The target is tRNA lysidine(34) synthetase TilS from Bacillota, or possibly one domain of it.

Target sequence: MQVFPIKVGQTQIINHRKFSLLEDERSFTLTVENTPHEITLRTRRSGDKLLLSNGQHQKLSKRFINEKIPEYERDNYLILLFDNQIVWVEKIYNMSDYLKKGSKHYKIKLD

Starting minibinder sequence: SPVAESEFELSIRRGRDRRGRPILIVFLSVPKYGVNALFVVPAGSDLDAVVAEMKREAREAVREILAQ

Folding the sequences together gives this model.
């Protein structure tokens, strides 16, 4: 597991890829109810789980299998957490697809 | 270049990957512009070359920020 420093408005360069998280009302990929107190960007950890509709969860390991992602690639996937809740996993998960919209909008860029 | 050499902050830690192989975790930042770089490389890597590449990518990111 690797943890990367992240703050809204900062640019992170992670092994030649640029990650940024911006507040953006017009062009956004993630919507949450409240501004997070803590923001974490990391790779996978044992026991990671994804929130779905109605409080149900899916193991991240099962999500990788369902998406046919080989084991050797899984440690390279970036995971964004707001207040210890996984809100986004690179290419395979966005919490906003499963939950009601809030009023706080973020654009996630990964180049 | 909009970033002077003194504006970079560099930190290097030793670690191991999931298979136990030794790695270096190289962190470089430009606090003035909110740019952070983190490269994970094998422990035998040419560190001078790694840091030079990180600085190049950080300077490009700063240029993009200033061009907005």
């Amino acid at each position: 597991m690797q943890v990367f420093p992240i703050k809204v408005g900062q640019t992170q360069i992670i092994n030649h890829r640029k990650f940024s998280l911006l507040e953006d009302e017009r062009s956004f990929t993630l919507t949450v109810e409240n501004t997070p107190h803590e923001i974490t960007l990391r790779t996978r950890r044992s026991g990671d789980k994804l929130l779905l509709s109605n409080g149900q969860h899916q193991k991240l390991s099962k999500r990788f299998i369902n998406e046919k992602i080989p084991e050797y690639e899984r440690d390279n996937y970036l995971i964004l957490l707001f207040d210890n809740q996984i809100v986004w996993v690179e290419k395979i998960y966005n919490m906003s697809d499963y939950l009601k919209k809030g009023s706080k909008h973020y654009k996630i860029k990964l180049d | 270049s909009p970033v002077a050499e003194s504006e970079f902050e560099l930190s290097i830690r030793r670690g191991r990957d999931r298979r136990g192989r030794p790695i270096l975790i190289v962190f470089l930042s430009v606090p003035k512009y909110g740019v952070n770089a983190l490269f994970v490389v094998p422990a035998g890597s040419d560190l001078d070359a790694v840091v030079a590449e990180m600085k190049r990518e950080a300077r490009e990111a700063v240029r993009e920020i200033l061009a907005q």

All structures and binding effects described here are computed predictions, and none has been measured.

The first design carries V35A, and predicted affinity decreases. Val35 sits in the binder's third strand, where it only grazes the target's Thr11 and Ile13. With alanine there, the binder can no longer be placed reliably on the target. Valine favors a strand conformation much more than alanine does, so it may matter more for shaping the strand than for its own contacts.

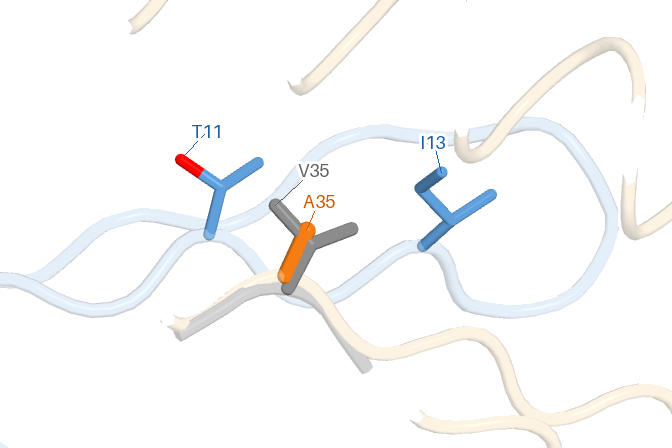
V35A beside the target's Thr11 and Ile13, with the old side chain in gray, the new one in orange and target residues in blue. Only one of the repeated predictions is pictured each time, with dashes for its possible hydrogen bonds; the text counts only contacts that most of the models share.

N36Q+E57L is predicted to weaken binding. The binder's Asn36 pairs its backbone with the target's Thr11 and Ile13, hydrogen bonds to Gln10 and rests against Gln12. Glu57, on the binder's helix, lies against the target's Ile13 and His16 and hydrogen bonds to the histidine. Glutamine lengthens the reach of the first side chain, while leucine cannot form the second one's hydrogen bond. The new pose is uncertain, and either mutation could be responsible.

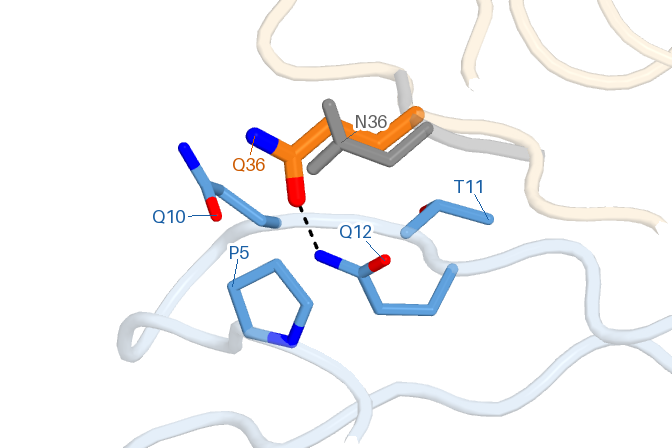
N36Q with the target's Pro5, Gln10, Thr11 and Gln12.

With V35Q, predicted affinity decreases sharply. A long, polar side chain replaces the valine near the target's Thr11 and Ile13, and no dependable pose emerges. Since alanine also fares poorly, the position seems to prefer a compact, branched, hydrophobic residue.

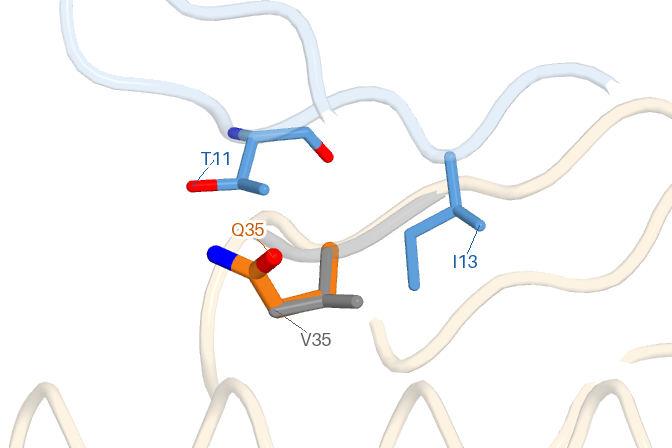
V35Q laid onto the earlier design's pose, next to the target's Thr11 and Ile13.

Next comes E64Y, which is predicted to weaken binding. Glu64, further along the binder's helix, forms a salt bridge with the target's Lys18. Tyrosine is bulky and has no negative charge to offer the lysine. Losing that pair is a plausible cause, although the modelled complex is too uncertain to show where the ring goes.

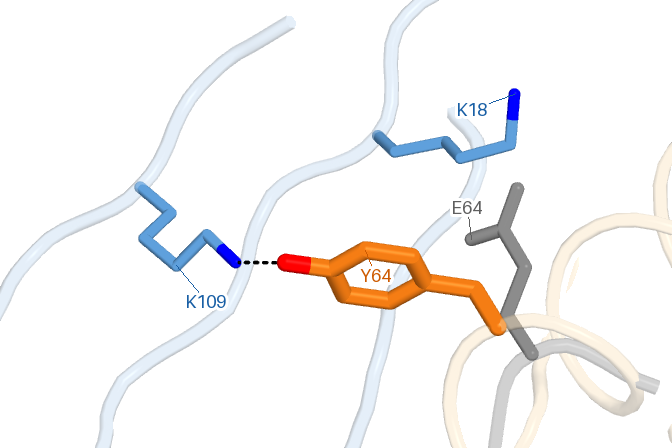
E64Y with the target's Lys18 and Lys109.

Predicted affinity increases with F39M+A58G. Phe39, in the binder's third strand, leans on the target's loop residues Asn15 and His16, and methionine keeps both contacts with a more flexible hydrophobic side chain. Position 58 in the helix only brushes the target's Ile13, whether alanine or glycine. The binder's Glu53 also loses its close contact with the target's His16. Nothing in these contacts explains the gain or assigns it to one mutation. The pair is carried forward as the running best.

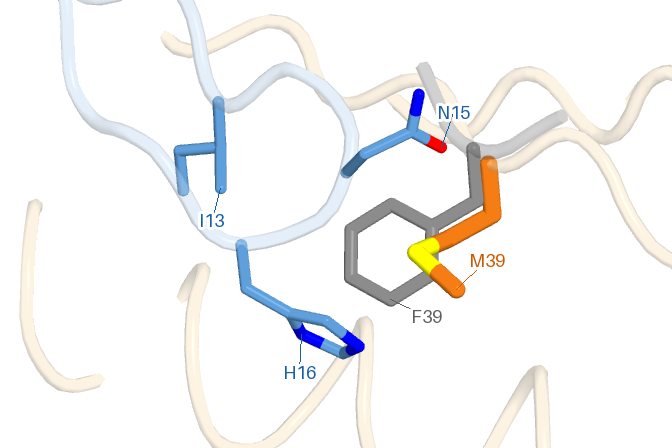
F39M with the target's Ile13, Asn15 and His16.

G34P+M39K is predicted to weaken binding severely. The binder's Gly34 makes a backbone hydrogen bond with the target's Thr11 at the start of the paired strand. Proline restricts the backbone and lacks an amide hydrogen, which makes it an awkward fit for such pairing. Lysine, meanwhile, brings a charge to the spot where methionine meets the target's Asn15 and His16. Both are suspects, and the binder's placement becomes unclear.

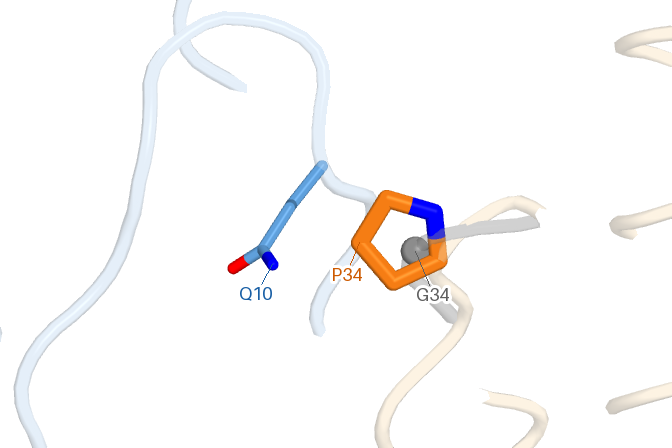
G34P laid onto the earlier design's pose, near the target's Gln10.

M39N on its own brings a large decrease in predicted affinity. Asparagine gains a hydrogen bond to the target's His16, but gives up the snug contact that methionine has with both Asn15 and His16. The likely lesson is that covering this loop is worth more than one polar bond, especially since a polar group must shed water to make it.

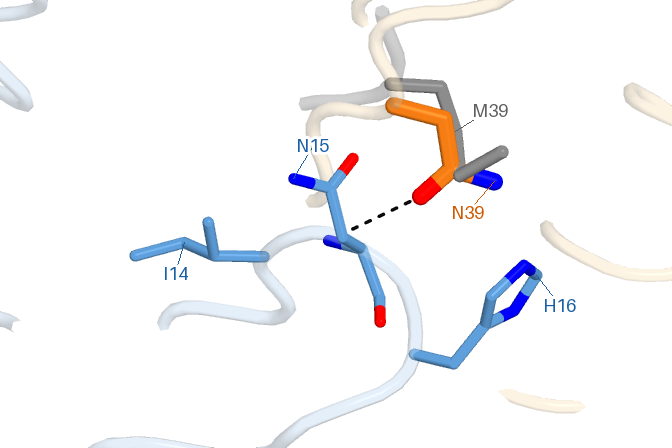
M39N with the target's Ile14, Asn15 and His16.

Predicted affinity also decreases steeply for A37Q+E57V. The binder's Ala37 and Glu57 both touch the target's Ile13, one from the strand and one from the helix. Glutamine may crowd the space that alanine's methyl group fills, and valine cannot reproduce glutamate's hydrogen bond to the target's His16. With no trustworthy pose, these remain possible explanations.

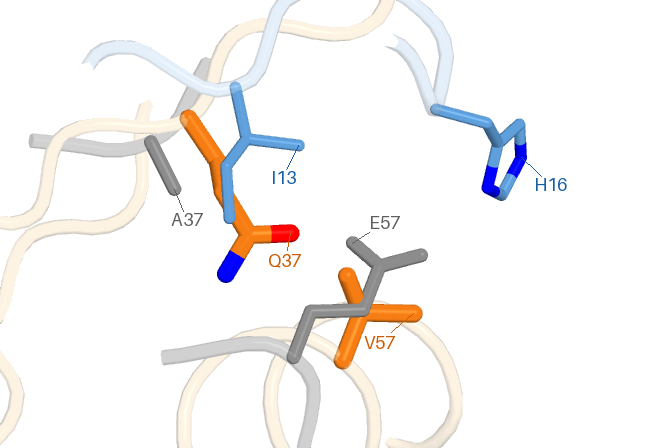
E57V and A37Q around the target's Ile13 and His16.

The design with L38T is predicted to strengthen binding. Like leucine, threonine in the binder's third strand sits against the target's Phe4 and keeps the backbone hydrogen bonds to Ile13 and Asn15. Nearby, the binder's Asn36 gains a contact with the target's Pro5. Threonine is smaller and branches at its beta carbon, a shape that suits strands, so it may let this edge settle more closely against the target. The running best now holds F39M+A58G+L38T.

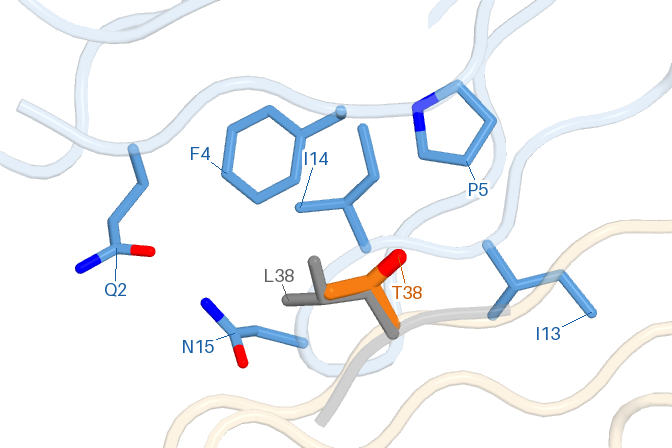
L38T with the target's Gln2, Phe4, Pro5, Ile13, Ile14 and Asn15.

For I25R+I65L, predicted affinity decreases greatly. Ile25, in the binder's second strand, lies against the target's Gln2, which arginine hardly reaches. Position 65 in the helix stays in marginal contact with the target's Thr11. The binder's Glu57 also loses its contact with the target's Ile13, so the disturbance seems to extend beyond the mutated sites. The two mutations' shares cannot be separated.

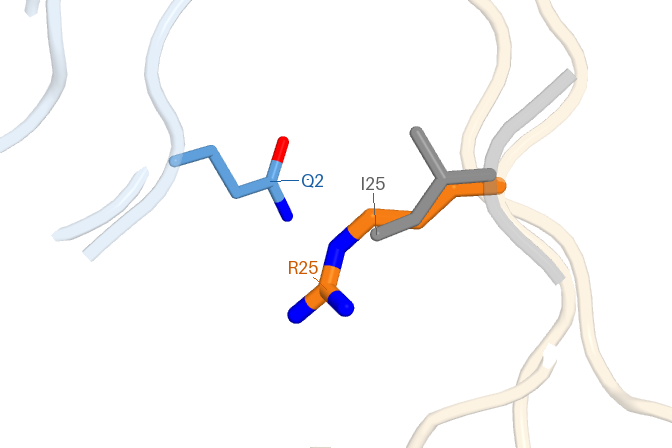
I25R beside the target's Gln2.

M39F+G58A is predicted to strengthen binding. This undoes the earlier pair of mutations, with threonine now at position 38. The binder's Phe39 covers the target's Asn15 and His16 as methionine does, and Ala58 skims Ile13 as glycine does. A rigid ring and a better helix former are chemically reasonable, but the opposite swap is favored alongside Leu38. The preference may depend on that neighbor or reflect variability in the predictions, and the contacts do not settle it. This design becomes the running best, retaining only L38T.

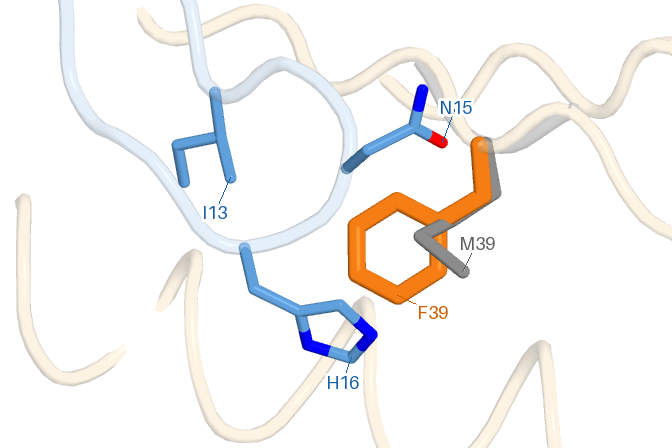
M39F with the target's Ile13, Asn15 and His16.

With I25L+E64T, predicted affinity decreases. Leucine is as hydrophobic as isoleucine but branches differently, and it keeps only a faint contact with the target's Gln2. Threonine, short and neutral, trades the salt bridge to the target's Lys18 for a glancing touch. Two interactions fade together, and either could account for the result.

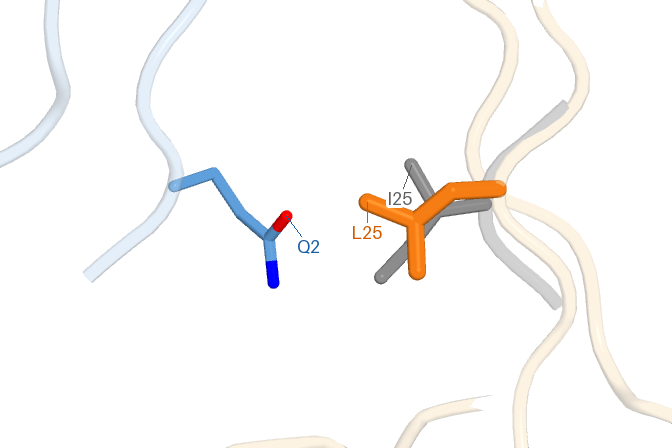
I25L beside the target's Gln2.

G34T+A37L is predicted to weaken binding considerably, and leaves the pose unresolved. Both mutations add bulk to the binder's pairing strand. Gly34, bonded to the backbone of the target's Thr11, may need a conformation that threonine adopts poorly. At position 37, leucine may be too large for the space beside the target's Ile13, even though its hydrophobic character suits that neighbor.

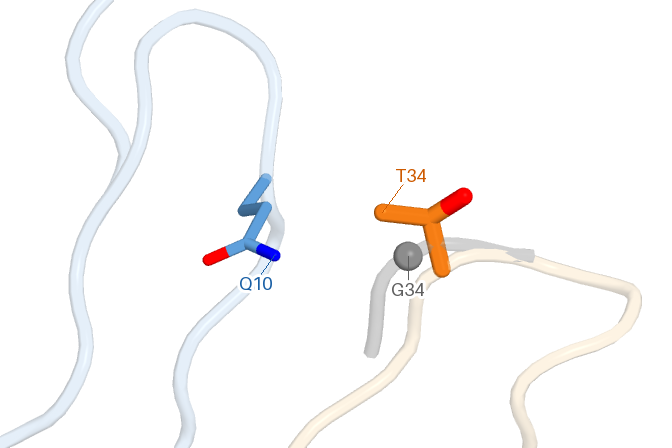
G34T near the target's Gln10.

Predicted affinity decreases sharply with T38M. Methionine preserves the contact with the target's Phe4 and the backbone bonds to Ile13 and Asn15, and even reaches Gln2. However, the binder's Ile25 and Val40 both lose their contacts with that glutamine, and Asn36 loses the target's Pro5. The long side chain appears to gain its contact at its neighbors' expense, which fits the preference for threonine over leucine as well.

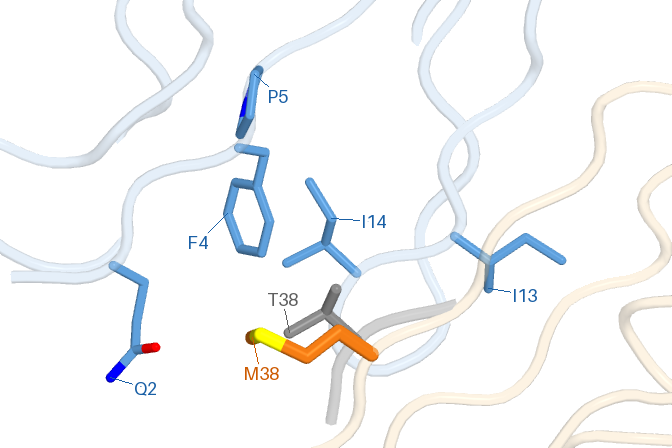
T38M with the target's Gln2, Phe4, Pro5, Ile13 and Ile14.

The combination F39H+E64D is predicted to weaken binding. Histidine still lies against the target's Asn15 and His16, and aspartate still forms the salt bridge with Lys18, so the contacts offer no clear explanation. A smaller, more polar ring may cover the loop less well, or a shorter acid may meet the lysine less comfortably.

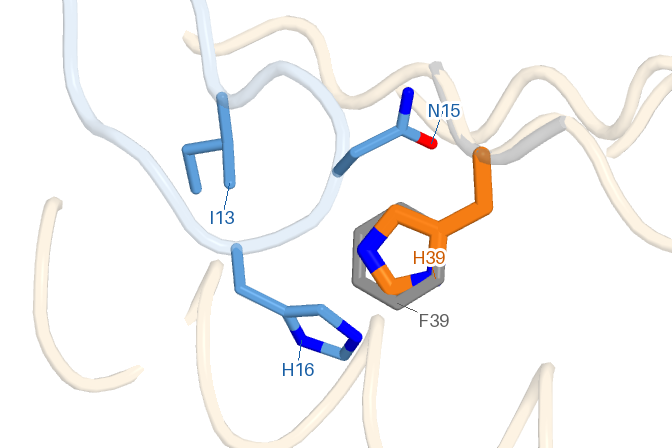
F39H with the target's Ile13, Asn15 and His16.

I23V leaves predicted affinity essentially unchanged. Neither isoleucine nor valine at this site in the binder's second strand has a lasting contact with the target, and both are good strand formers. Elsewhere, the binder's loop residue Arg18 fits less closely against the target's Asp75, at no evident cost. The running best keeps Ile23.

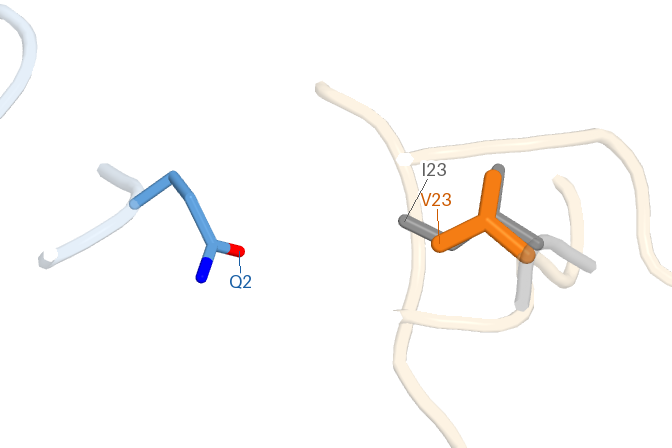
I23V with the target's Gln2.

G34I+N36V produces a large decrease in predicted affinity. In the running best, the binder's Asn36 hydrogen bonds to the target's Gln10 and Gln12, nestles against Pro5 and Gln12, and pairs its backbone with Thr11 and Ile13. Valine has no side-chain hydrogen bonds to offer, while isoleucine puts a bulky branch where glycine meets the target's Thr11. The pose is unreliable, and neither mutation can be singled out.

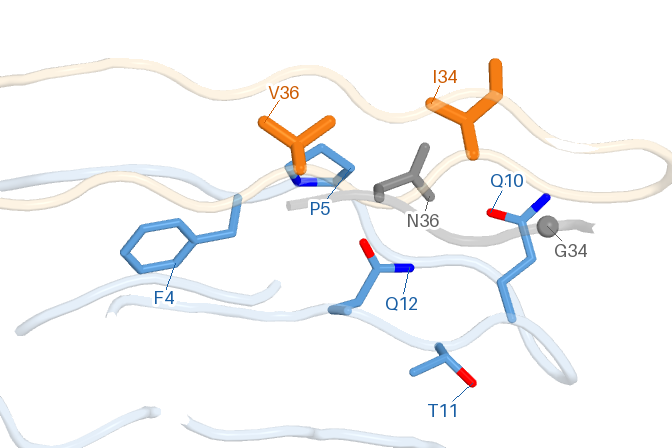
N36V and G34I laid onto the earlier design's pose, with the target's Phe4, Pro5, Gln10, Thr11 and Gln12.

E53Q+E57D is predicted to weaken binding substantially. Position 53 on the binder's helix has little contact with the target's His16 before or after. Aspartate at 57 still touches the target's Ile13, but loses both the close fit and the hydrogen bond to His16. Because it keeps the charge and is one carbon shorter, reach looks like the problem, though a contribution from E53Q cannot be excluded.

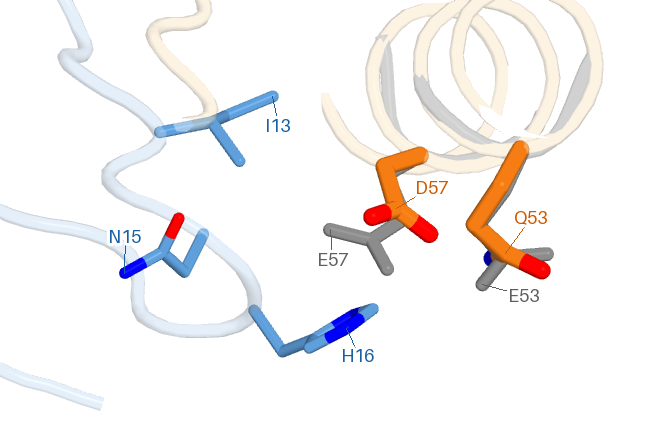
E57D and E53Q with the target's Ile13, Asn15 and His16.

With T38M+V51I, predicted affinity decreases heavily. Methionine again keeps the contact with the target's Phe4 and the backbone pairing, while the binder's Ile25 and Val40 again lose the target's Gln2. Position 51 in the helix has no persistent target contact with either side chain. T38M alone causes a large predicted loss, so it is probably the main cause here too.

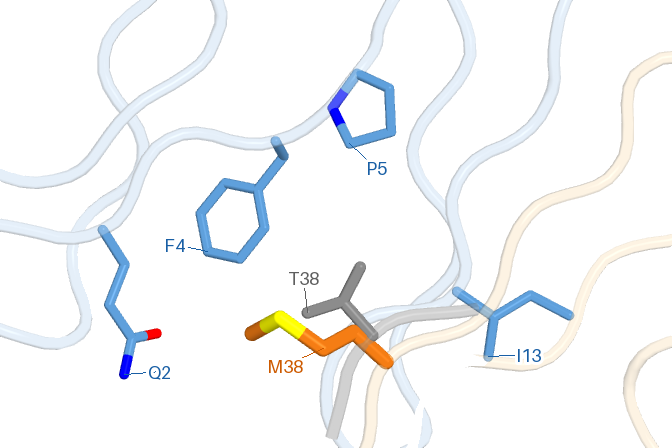
T38M with the target's Gln2, Phe4, Pro5 and Ile13.

The best design overall is the one reached by M39F+G58A, which differs from the starting binder only by L38T. Its predicted affinity is far higher than that of the start, and its interface is modelled with confidence.

Final sequence: SPVAESEFELSIRRGRDRRGRPILIVFLSVPKYGVNATFVVPAGSDLDAVVAEMKREAREAVREILAQ

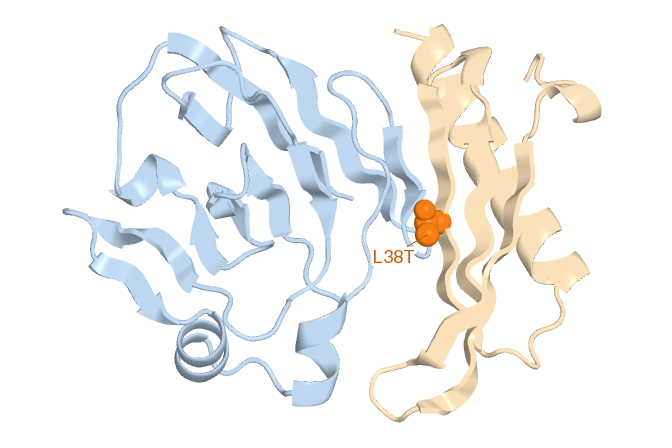
The final complex, with the target in pale blue, the binder in pale orange and the one side chain that differs from the start, Thr38, as orange spheres.

For this target, the predictions favor a binder that lays a strand along Thr11 to Asn15, anchored by backbone hydrogen bonds from the binder's Gly34, Asn36, Thr38 and Val40. Side chains along most of that strand are best kept compact. Val35 is preferred to both a smaller and a longer, polar residue. At 38, threonine meets the target's Phe4 while leaving room for the binder's Ile25 and Val40 to contact Gln2. Glycine at 34, asparagine at 36 beside the target's two glutamines, and alanine at 37 against its Ile13 also look worth keeping, as does Ile25, although all four are only ever changed alongside other mutations.

Position 39 favors a large hydrophobic side chain over the target's Asn15 and His16, with phenylalanine in the best design and methionine a workable alternative. On the binder's helix, the predictions favor glutamate at 57, long enough to lie across the target's Ile13 and bond to His16, and glutamate at 64 to pair with Lys18. The binder's Arg18 adds salt bridges to the target's Glu71 and Asp75, despite the like charge of Arg44 nearby, but its importance is untested.

The changes that the predictions disfavor are extra bulk at binder positions 34 to 38, polar residues at 39, and shorter or uncharged replacements for Glu57 and Glu64. A new contact deserves particular caution when it comes at the cost of those already around it.